# Fitting an antibody to a mixed polar and hydrophobic site on a blue-light sensor

How can a binder cover exposed leucines and a methionine while accommodating the glutamates and histidines beside them? Hydrophobic side chains favor burial, whereas polar ones need water or a partner. An antibody Fv meets this problem on a helix, loop and strand of the target, a protein of the "sensors of blue-light using FAD" family from Roseobacteraceae. All structures and binding changes here are computed predictions, not measurements.

Target sequence: MLFQTMYISRSIHPQGHLSDLEIMEIATQTNQGIGITGVLLRDKQRFLQIVEGDKAQIETLLDKIQSDQRHYDVQVLFSRKLTQRNFEDWAMAYAEIEPGVFDQFTELKFSDQLVLEDGLSRIRQHLPATQ

Starting design: VH: QVQLVQSGAEVKKPGSSVKVSCKAFGGSFSRYVISWVRQAPGQGLEWMGRIFLRFGVANYAQKFQGRVTLIADKSTNTAYMELSSLRSEDTAVYYCAGFRIGPYGFSGGIWGQGTMVTVSS VL: DIQMTQSPSSLSASVGDRVTITCRASQGIEKDLAWYQQKPEKAPKSLIYAADILQSGVPSRFSGSGSGTDFTLTISSLQPEDFATYYCQQLYDSPWTFGGGTKVEIK

Predicted complex (target, then binder):
Amino acid sequence: MLFQTMYISRSIHPQGHLSDLEIMEIATQTNQGIGITGVLLRDKQRFLQIVEGDKAQIETLLDKIQSDQRHYDVQVLFSRKLTQRNFEDWAMAYAEIEPGVFDQFTELKFSDQLVLEDGLSRIRQHLPATQ
Amino acid sequence: QVQLVQSGAEVKKPGSSVKVSCKAFGGSFSRYVISWVRQAPGQGLEWMGRIFLRFGVANYAQKFQGRVTLIADKSTNTAYMELSSLRSEDTAVYYCAGFRIGPYGFSGGIWGQGTMVTVSS
Amino acid sequence: DIQMTQSPSSLSASVGDRVTITCRASQGIEKDLAWYQQKPEKAPKSLIYAADILQSGVPSRFSGSGSGTDFTLTISSLQPEDFATYYCQQLYDSPWTFGGGTKVEIK
């Protein structure tokens, strides 16, 4: 069963620190192996991550995320069933964004499906274009 | 093993733009962070910005925000730095330096040979 | 921004001397510090990364130490080819700032 989860957290390191690259390399390799797709957004202090995949795999991943020492104050904003992936082209996309833009995504009305899908579409627009 | 080769020297007029290339040879560039650094005559090293080549994500020093654009072209193993609205104070040697994740942090930087940009009327 | 205070700004020493150059960061940067050597009209050359790891091909007379805010580059026995300017750089937080440089003059 296809699931999608969004969480926010605070990094122990500044934006663009070596640990961000380590996270992205490991996540990309792991996610490809277990059929997870998603995006990691980063501002100066915070992570926002969206992951999509099999429910059991997402639940196992969330347990690891909760215990990862590279961030703290992990808050799951929503989890939902999906019929179609929003980020299927990426094992883990990465974008650095401004705090005001970060807050726009965390302040979405997640209970409204049209608002949520519009917000996810706007997140995709922050991802680097393929050349 | 990887070598960085930059484009040739340029002479520019105030108000114009310059685009400096940095091409990798002898290996893949895609997992590198490329830093751009300049050095005015007789001065120290000044960091301008960096780009994560794999993701195409750039970050800039505040001094250059709005005037500098860093670009990645994965298909040609080439990074570009474009600096607009040039002034005489932008006369400098511009370097690219590549850093990769190693077991003990960022690798020691691999430096391009430098590109002299002269801005004069 | 993290300021990197490098000292001294210049020094003169004889061949065979032990030379010590320091960098101080305005806040903790763990071990995310590099040292470079630059000769006139040449690109910088990496000497030390991660504060204390010697770059491949660099002579063993060069060493680095430190963590947090205080860092040191040491040349155990100065050679004539070590005439150059030395820079530290932090790679902890953007902007990845450099120290002001230390010019080492022989004799």

The prefixes H: and L: mark the antibody's heavy and light chains, and unprefixed residues belong to the target. Numbering is sequential along each chain. Every round modifies the running best, initially the starting design.

## CDR-H2 and the CDR3 loops

Q: H:F52 rests against G16 and L21. What does H:F52->T do in round 1?

A: Computed binding goes down sharply, and no reliable pose emerges. Threonine is probably too small or too polar to cover L21.

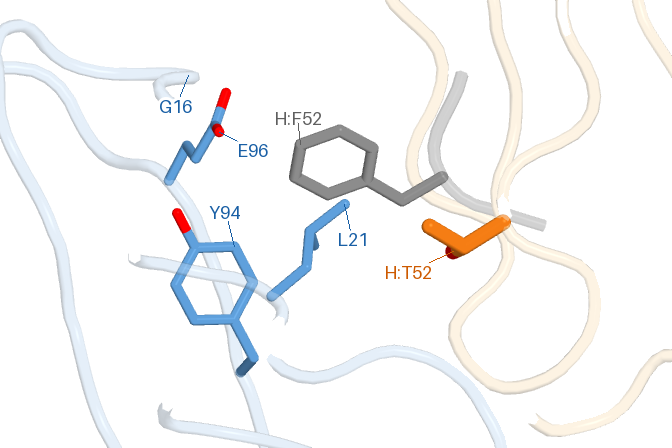
H:F52->T is shown with G16, L21, Y94 and E96, with the old side chain gray, the new one orange and target residues blue. In every panel, a dashed line is a polar contact in that particular model; the text counts only contacts that most of the models share.

Q: H:F55 contacts M24 and Y94, H:I101 meets L21 and E22, and L:D93 lies against P14. How does round 2, H:F55->Y + H:I101->V + L:D93->N, fare?

A: It underperforms badly in silico. The binding geometry is uncertain, and no single substitution can be blamed.

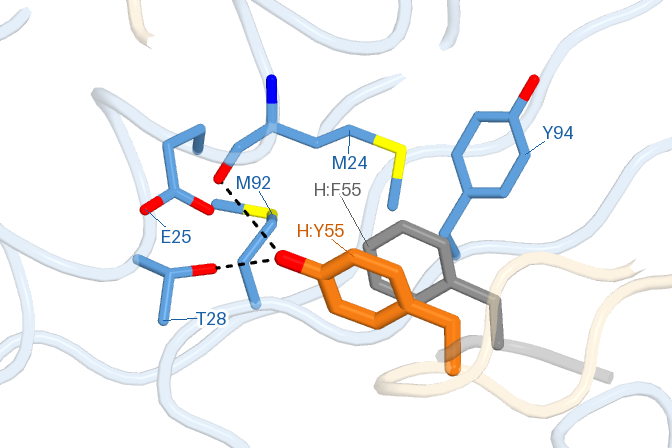
H:F55->Y is shown with M24, E25, T28 and Y94.

## The light chain and the histidine loop

Q: H:F106 covers L18 and L21, L:Y92 spans H13, P14 and H17, and L:D93 touches P14. What follows from H:F106->Y + L:Y92->I + L:D93->E in round 3?

A: The modelled interaction gets much weaker, and the antibody cannot be placed with confidence. Losing the ring at L:92 is one possible cause.

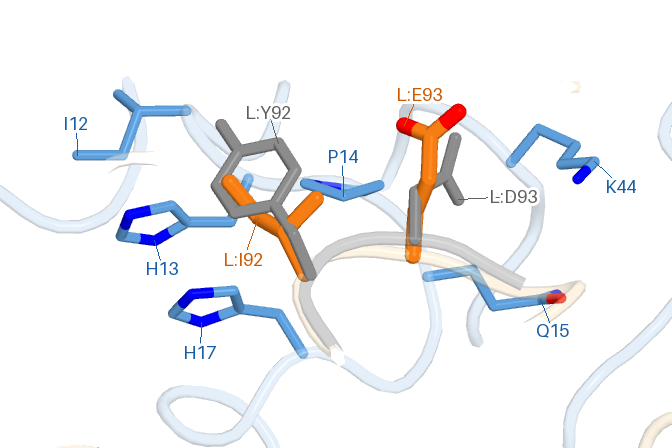
L:Y92->I + L:D93->E is overlaid on the earlier design's pose near H13, P14 and H17.

Q: Round 4 is L:D32->S + L:Y92->W + L:D93->E. What happens when L:D32, hydrogen-bonded to H17, changes along with the same pair around P14?

A: The modelled interface deteriorates severely, leaving no trustworthy pose. Keeping an aromatic ring at L:92 is not sufficient in this combination.

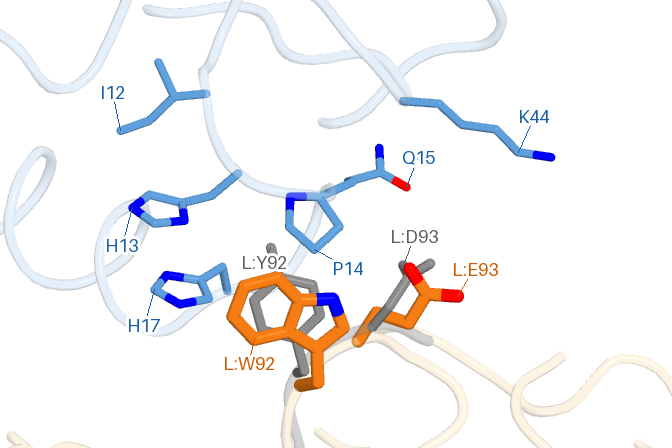
L:Y92->W + L:D93->E appears beside H13, P14, H17 and K44.

Q: Round 5 alters only the residue spanning H13, P14 and H17. What is the effect of L:Y92->D?

A: It is predicted to be very harmful, and the complex has no dependable arrangement. Aspartate can pair with histidine, but it probably cannot replace tyrosine's broad contact with these rings.

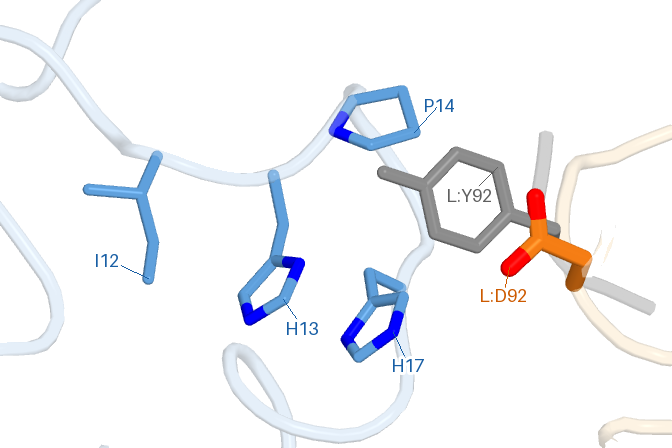
L:Y92->D is drawn with I12, H13, P14 and H17.

## CDR-H2 and the strand

Q: H:F52 meets G16 and L21, H:F55 meets M24 and Y94, H:V57 meets Y94 and E96, and H:G105 grazes L18. What comes of round 6, H:F52->Y + H:F55->L + H:V57->Y + H:G105->S?

A: Computed binding falls steeply, without a clear pose. Reshaping neighboring side chains together may spoil the loop's fit.

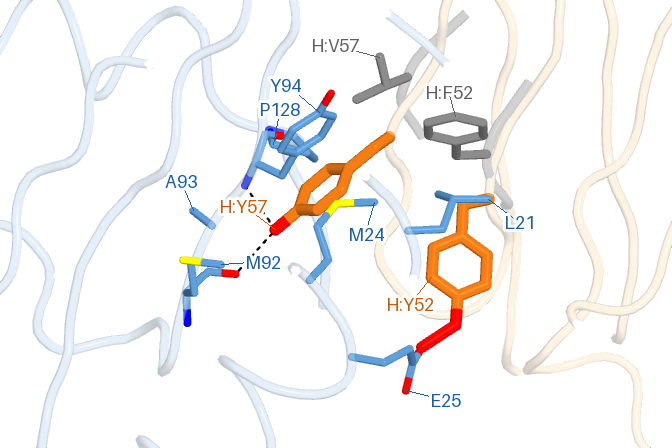
H:V57->Y + H:F52->Y is shown with L21, M24, M92 and Y94.

Q: Round 7 revisits the contacts with M24, Y94 and E96 and includes L:I53, which has no stable partner. How does H:F55->Y + H:V57->I + L:I53->K compare?

A: It underperforms by a wide margin in silico, with its placement unresolved. Round 2 shares H:F55->Y, so a poorly accommodated hydroxyl is plausible, though neither round isolates it.

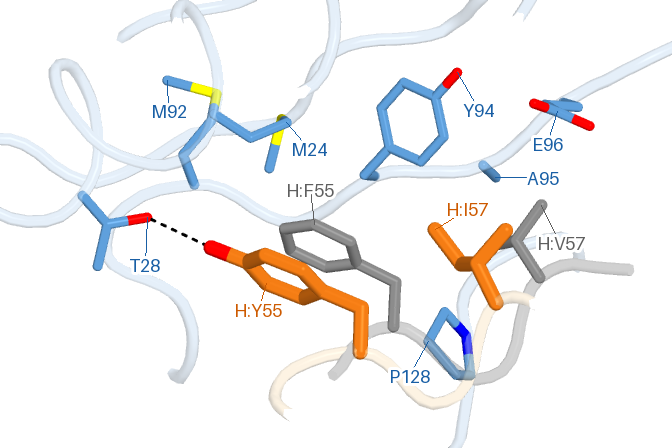
H:F55->Y + H:V57->I appears with M24, Y94 and E96.

## Around L18 and L21

Q: L:L91 makes no lasting contact with the target. What does L:L91->I do in round 8?

A: The modelled interface improves, and this becomes the running best. L:I91 also lacks a steady contact, but H:F55 now reaches L21. The effect may be indirect, since local contacts do not explain it.

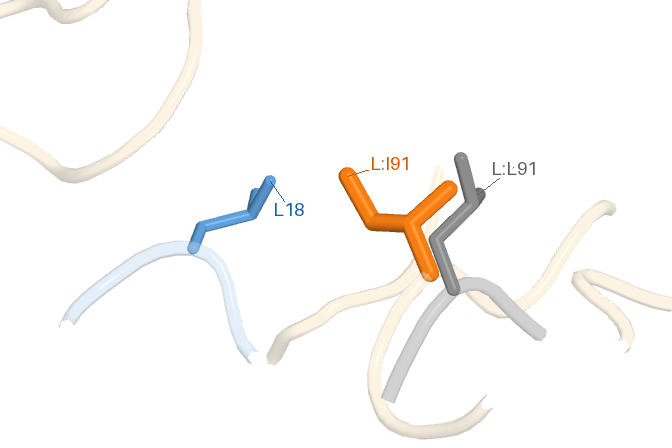
L:L91->I is drawn with L18.

Q: L:W96 leans on L18. How does L:W96->Y fare in round 9?

A: The modelled interaction gets weaker. Tyrosine trades that packing for a hydrogen bond to the G16 backbone, which apparently does not compensate in this setting.

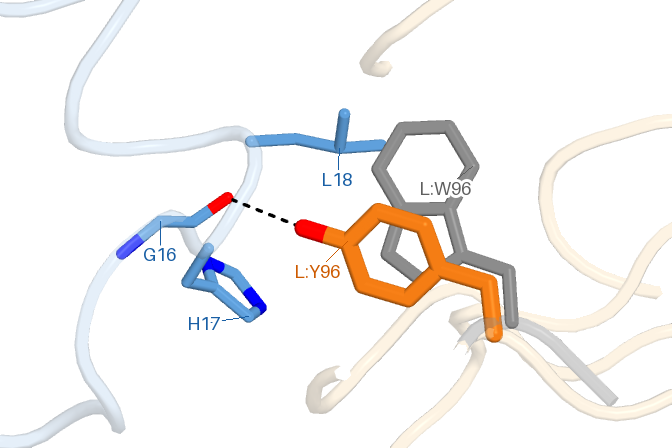
L:W96->Y is shown with G16, H17 and L18.

Q: H:S30 has no regular partner, H:I101 and H:F106 together cover L18, L21 and E22, and L:D32 bonds to H17. What about round 10, H:S30->T + H:I101->E + H:F106->T + L:D32->E?

A: Computed binding drops a long way, and no convincing pose remains. Polar replacements probably suit the leucines poorly, and a glutamate near E22 could add repulsion.

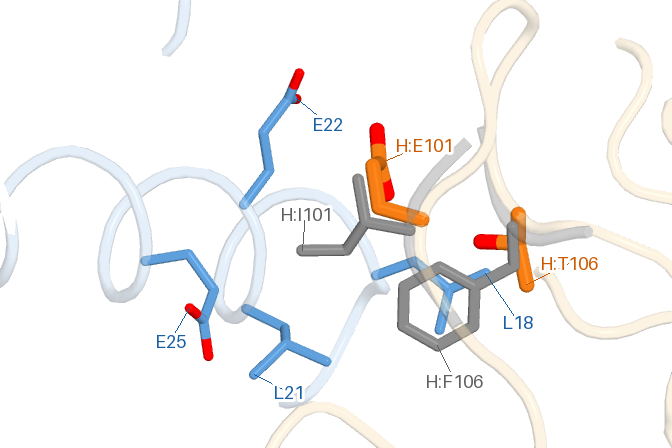
H:I101->E + H:F106->T is overlaid on the earlier design's pose near L18, L21, E22 and E25.

Q: H:V33 brushes L21, H:F106 covers L18 and L21, L:E30 bonds to H13, and L:I91 has no consistent contact. What does round 11, H:V33->L + H:F106->W + L:E30->L + L:I91->G, produce?

A: The set is predicted to be harmful. H:L33, H:W106 and H:F99 gather on L18, and L:D93 gains a salt bridge to K44. However, H:55, H:101 and H:106 lose L21, while H13 loses its hydrogen bond and its packing with L:Y92. Those losses seem to outweigh the gains.

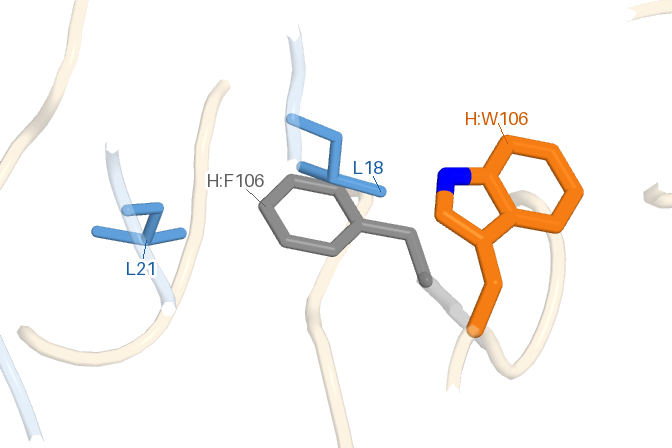
H:F106->W appears with L18 and L21.

Q: In the running best, H:F52 touches G16 and Y94, H:I101 touches L21 and E22, H:F106 touches L18 and L21, and L:S94 has no firm contact. How does round 12, H:F52->I + H:I101->V + H:F106->Y + L:S94->A, turn out?

A: It outperforms the running best in silico, and all four substitutions carry forward. H:I52 settles on L21, H:V101 reaches L18, L21 and E22, and H:Y106 keeps L18. H:R54 gains L21 and M24, H:R50 exchanges its E96 salt bridge for a hydrogen bond to the G16 backbone, and H:V57 loses Y94.

Compact hydrophobic residues may seat the helix better, though credit cannot be divided. H:I101->V and H:F106->Y also appeared in rounds 2 and 3, so a losing combination need not rule out its members.

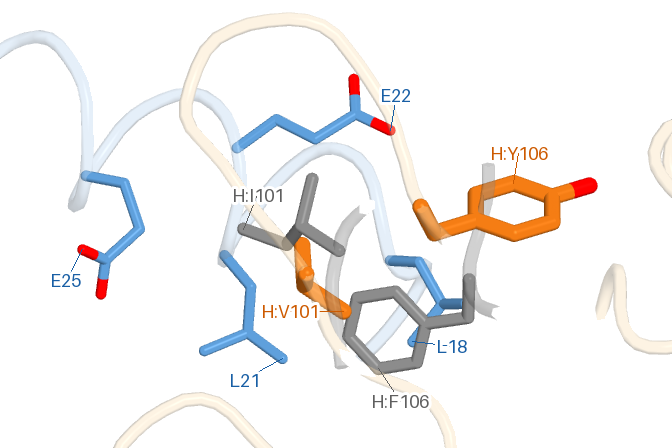
H:I101->V + H:F106->Y is drawn with L18, L21, E22 and E25.

## The helix around E25

Q: H:R31 forms a salt bridge with E25, H:V101 contacts L18, L21 and E22, H:V33 skims those leucines, and H:G105 skims E22. What results from round 13, H:R31->Y + H:V33->P + H:V101->Y + H:G105->L?

A: The modelled interface deteriorates greatly. The pose shifts, with H:P33, H:Y101 and H:L105 all against L18, while H:R50 and H:R54 lose their recent gains. H:Y31 touches E25 and bonds to T28 but cannot form the salt bridge. Crowding and lost charge pairing may both contribute.

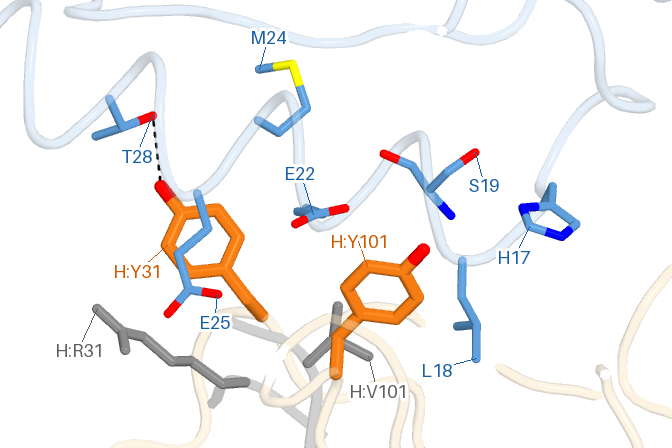
H:V101->Y + H:R31->Y is shown with L18, E22, E25 and T28.

Q: H:R31 both lies against E25 and pairs with its charge. What does H:R31->K do in round 14?

A: Computed binding is essentially unchanged, and the running best keeps arginine. Lysine loses the packing but retains the salt bridge, suggesting that charge matters most here.

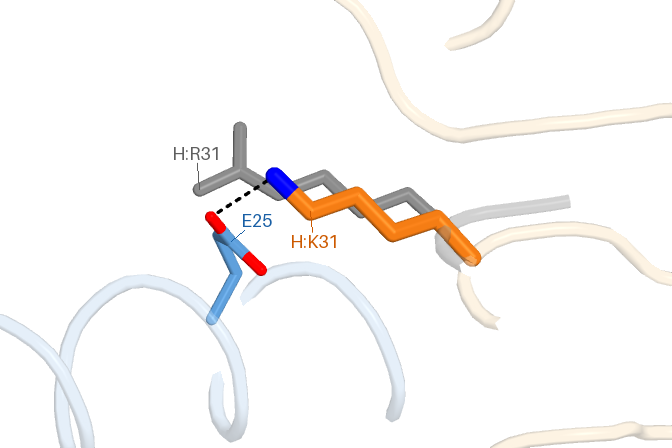
H:R31->K appears beside E25.

Q: H:P103 sits against E25 and I26. How does H:P103->Y perform in round 15?

A: It underperforms in silico. Tyrosine keeps those contacts and adds packing and a hydrogen bond with Q29, but H:R54 loses M24. Proline's rigidity may support the loop in a way that extra contacts cannot replace.

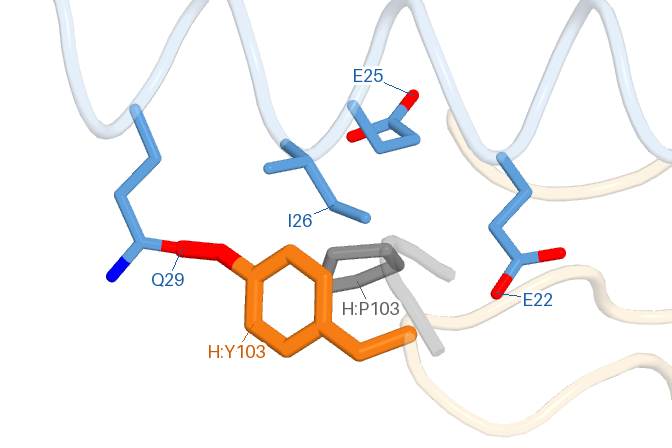
H:P103->Y is drawn with E22, E25, I26 and Q29.

## The strand and loop flanking the helix

Q: H:V57 now contacts E96, H:F99 has no persistent partner, and L:W96 rests on L18. What happens in round 16, H:V57->I + H:F99->I + L:W96->Y?

A: The modelled interaction gets stronger, making this the running best. H:I57 reaches Y94 as well as E96, H:I99 grazes L18, and L:Y96 lightly meets G16 and L18. H:R50 loses its G16 bond, and H:R54 leaves L21 and M24.

Better coverage of the strand may help, but no substitution is isolated. L:W96->Y alone lowered computed binding in round 9, so either its context matters or the other changes offset its cost.

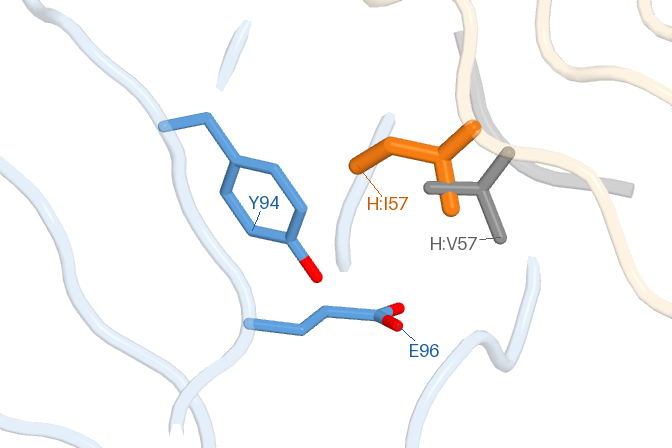
H:V57->I is shown with Y94 and E96.

Q: L:D93 lies against P14. What is the effect of L:D93->N in round 17?

A: Computed binding goes down, so aspartate stays. Asparagine still touches P14, leaving the result unexplained by contacts, although the lost negative charge could matter.

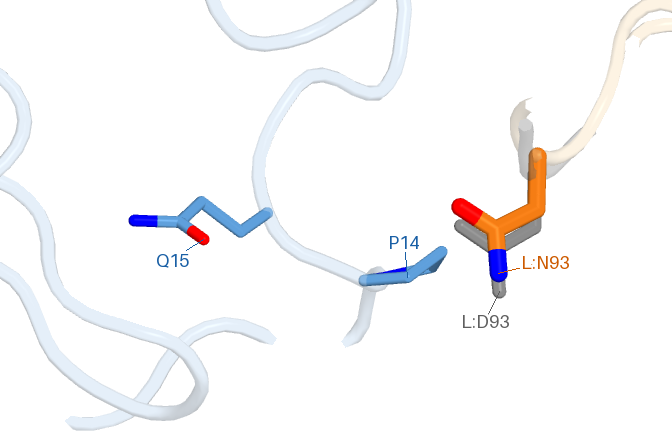
L:D93->N appears with P14 and Q15.

## The whole interface

The overall best is the round 16 design, which far outperforms the start in silico and has a confidently predicted interface. It carries H:F52->I + H:V57->I + H:F99->I + H:I101->V + H:F106->Y + L:L91->I + L:S94->A + L:W96->Y.

Final design: VH: QVQLVQSGAEVKKPGSSVKVSCKAFGGSFSRYVISWVRQAPGQGLEWMGRIILRFGIANYAQKFQGRVTLIADKSTNTAYMELSSLRSEDTAVYYCAGIRVGPYGYSGGIWGQGTMVTVSS VL: DIQMTQSPSSLSASVGDRVTITCRASQGIEKDLAWYQQKPEKAPKSLIYAADILQSGVPSRFSGSGSGTDFTLTISSLQPEDFATYYCQQIYDAPYTFGGGTKVEIK

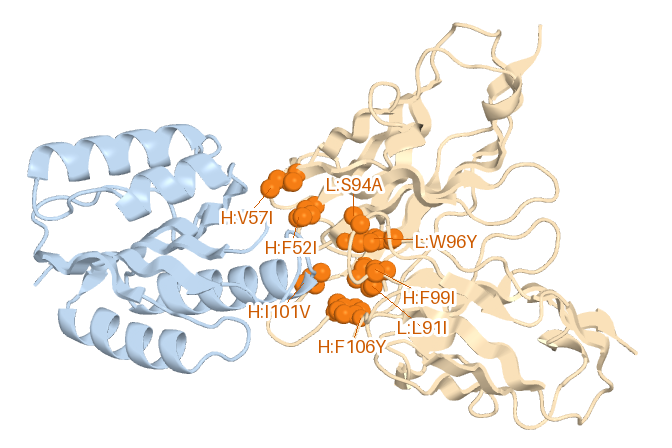
The final complex shows the target in pale blue, the binder in pale orange and side chains that differ from the start as orange spheres.

The predictions favor hydrophobic cover over L18, L21, M24 and Y94. Compact branched residues at H:52, H:57 and H:101 supply it alongside aromatics at H:55 and H:106, although those branched replacements succeed only as parts of combinations. Isoleucine is favored over leucine at L:91, despite making no steady target contact.

Around that core, the predictions favor a positive residue at H:31 facing E25, proline at H:103 against E25 and I26, tyrosine at L:92 across the histidine loop, and aspartate at L:93 beside P14. The best design also pairs H:R54 with E25 and T28, and keeps hydrogen bonds from L:E30 to H13 and from L:D32 to H17.

They argue against small polar or acidic residues at the packing positions H:52 and L:92, and less directly at H:101 and H:106. They also disfavor combinations that add bulk around L18 while giving up contact with L21.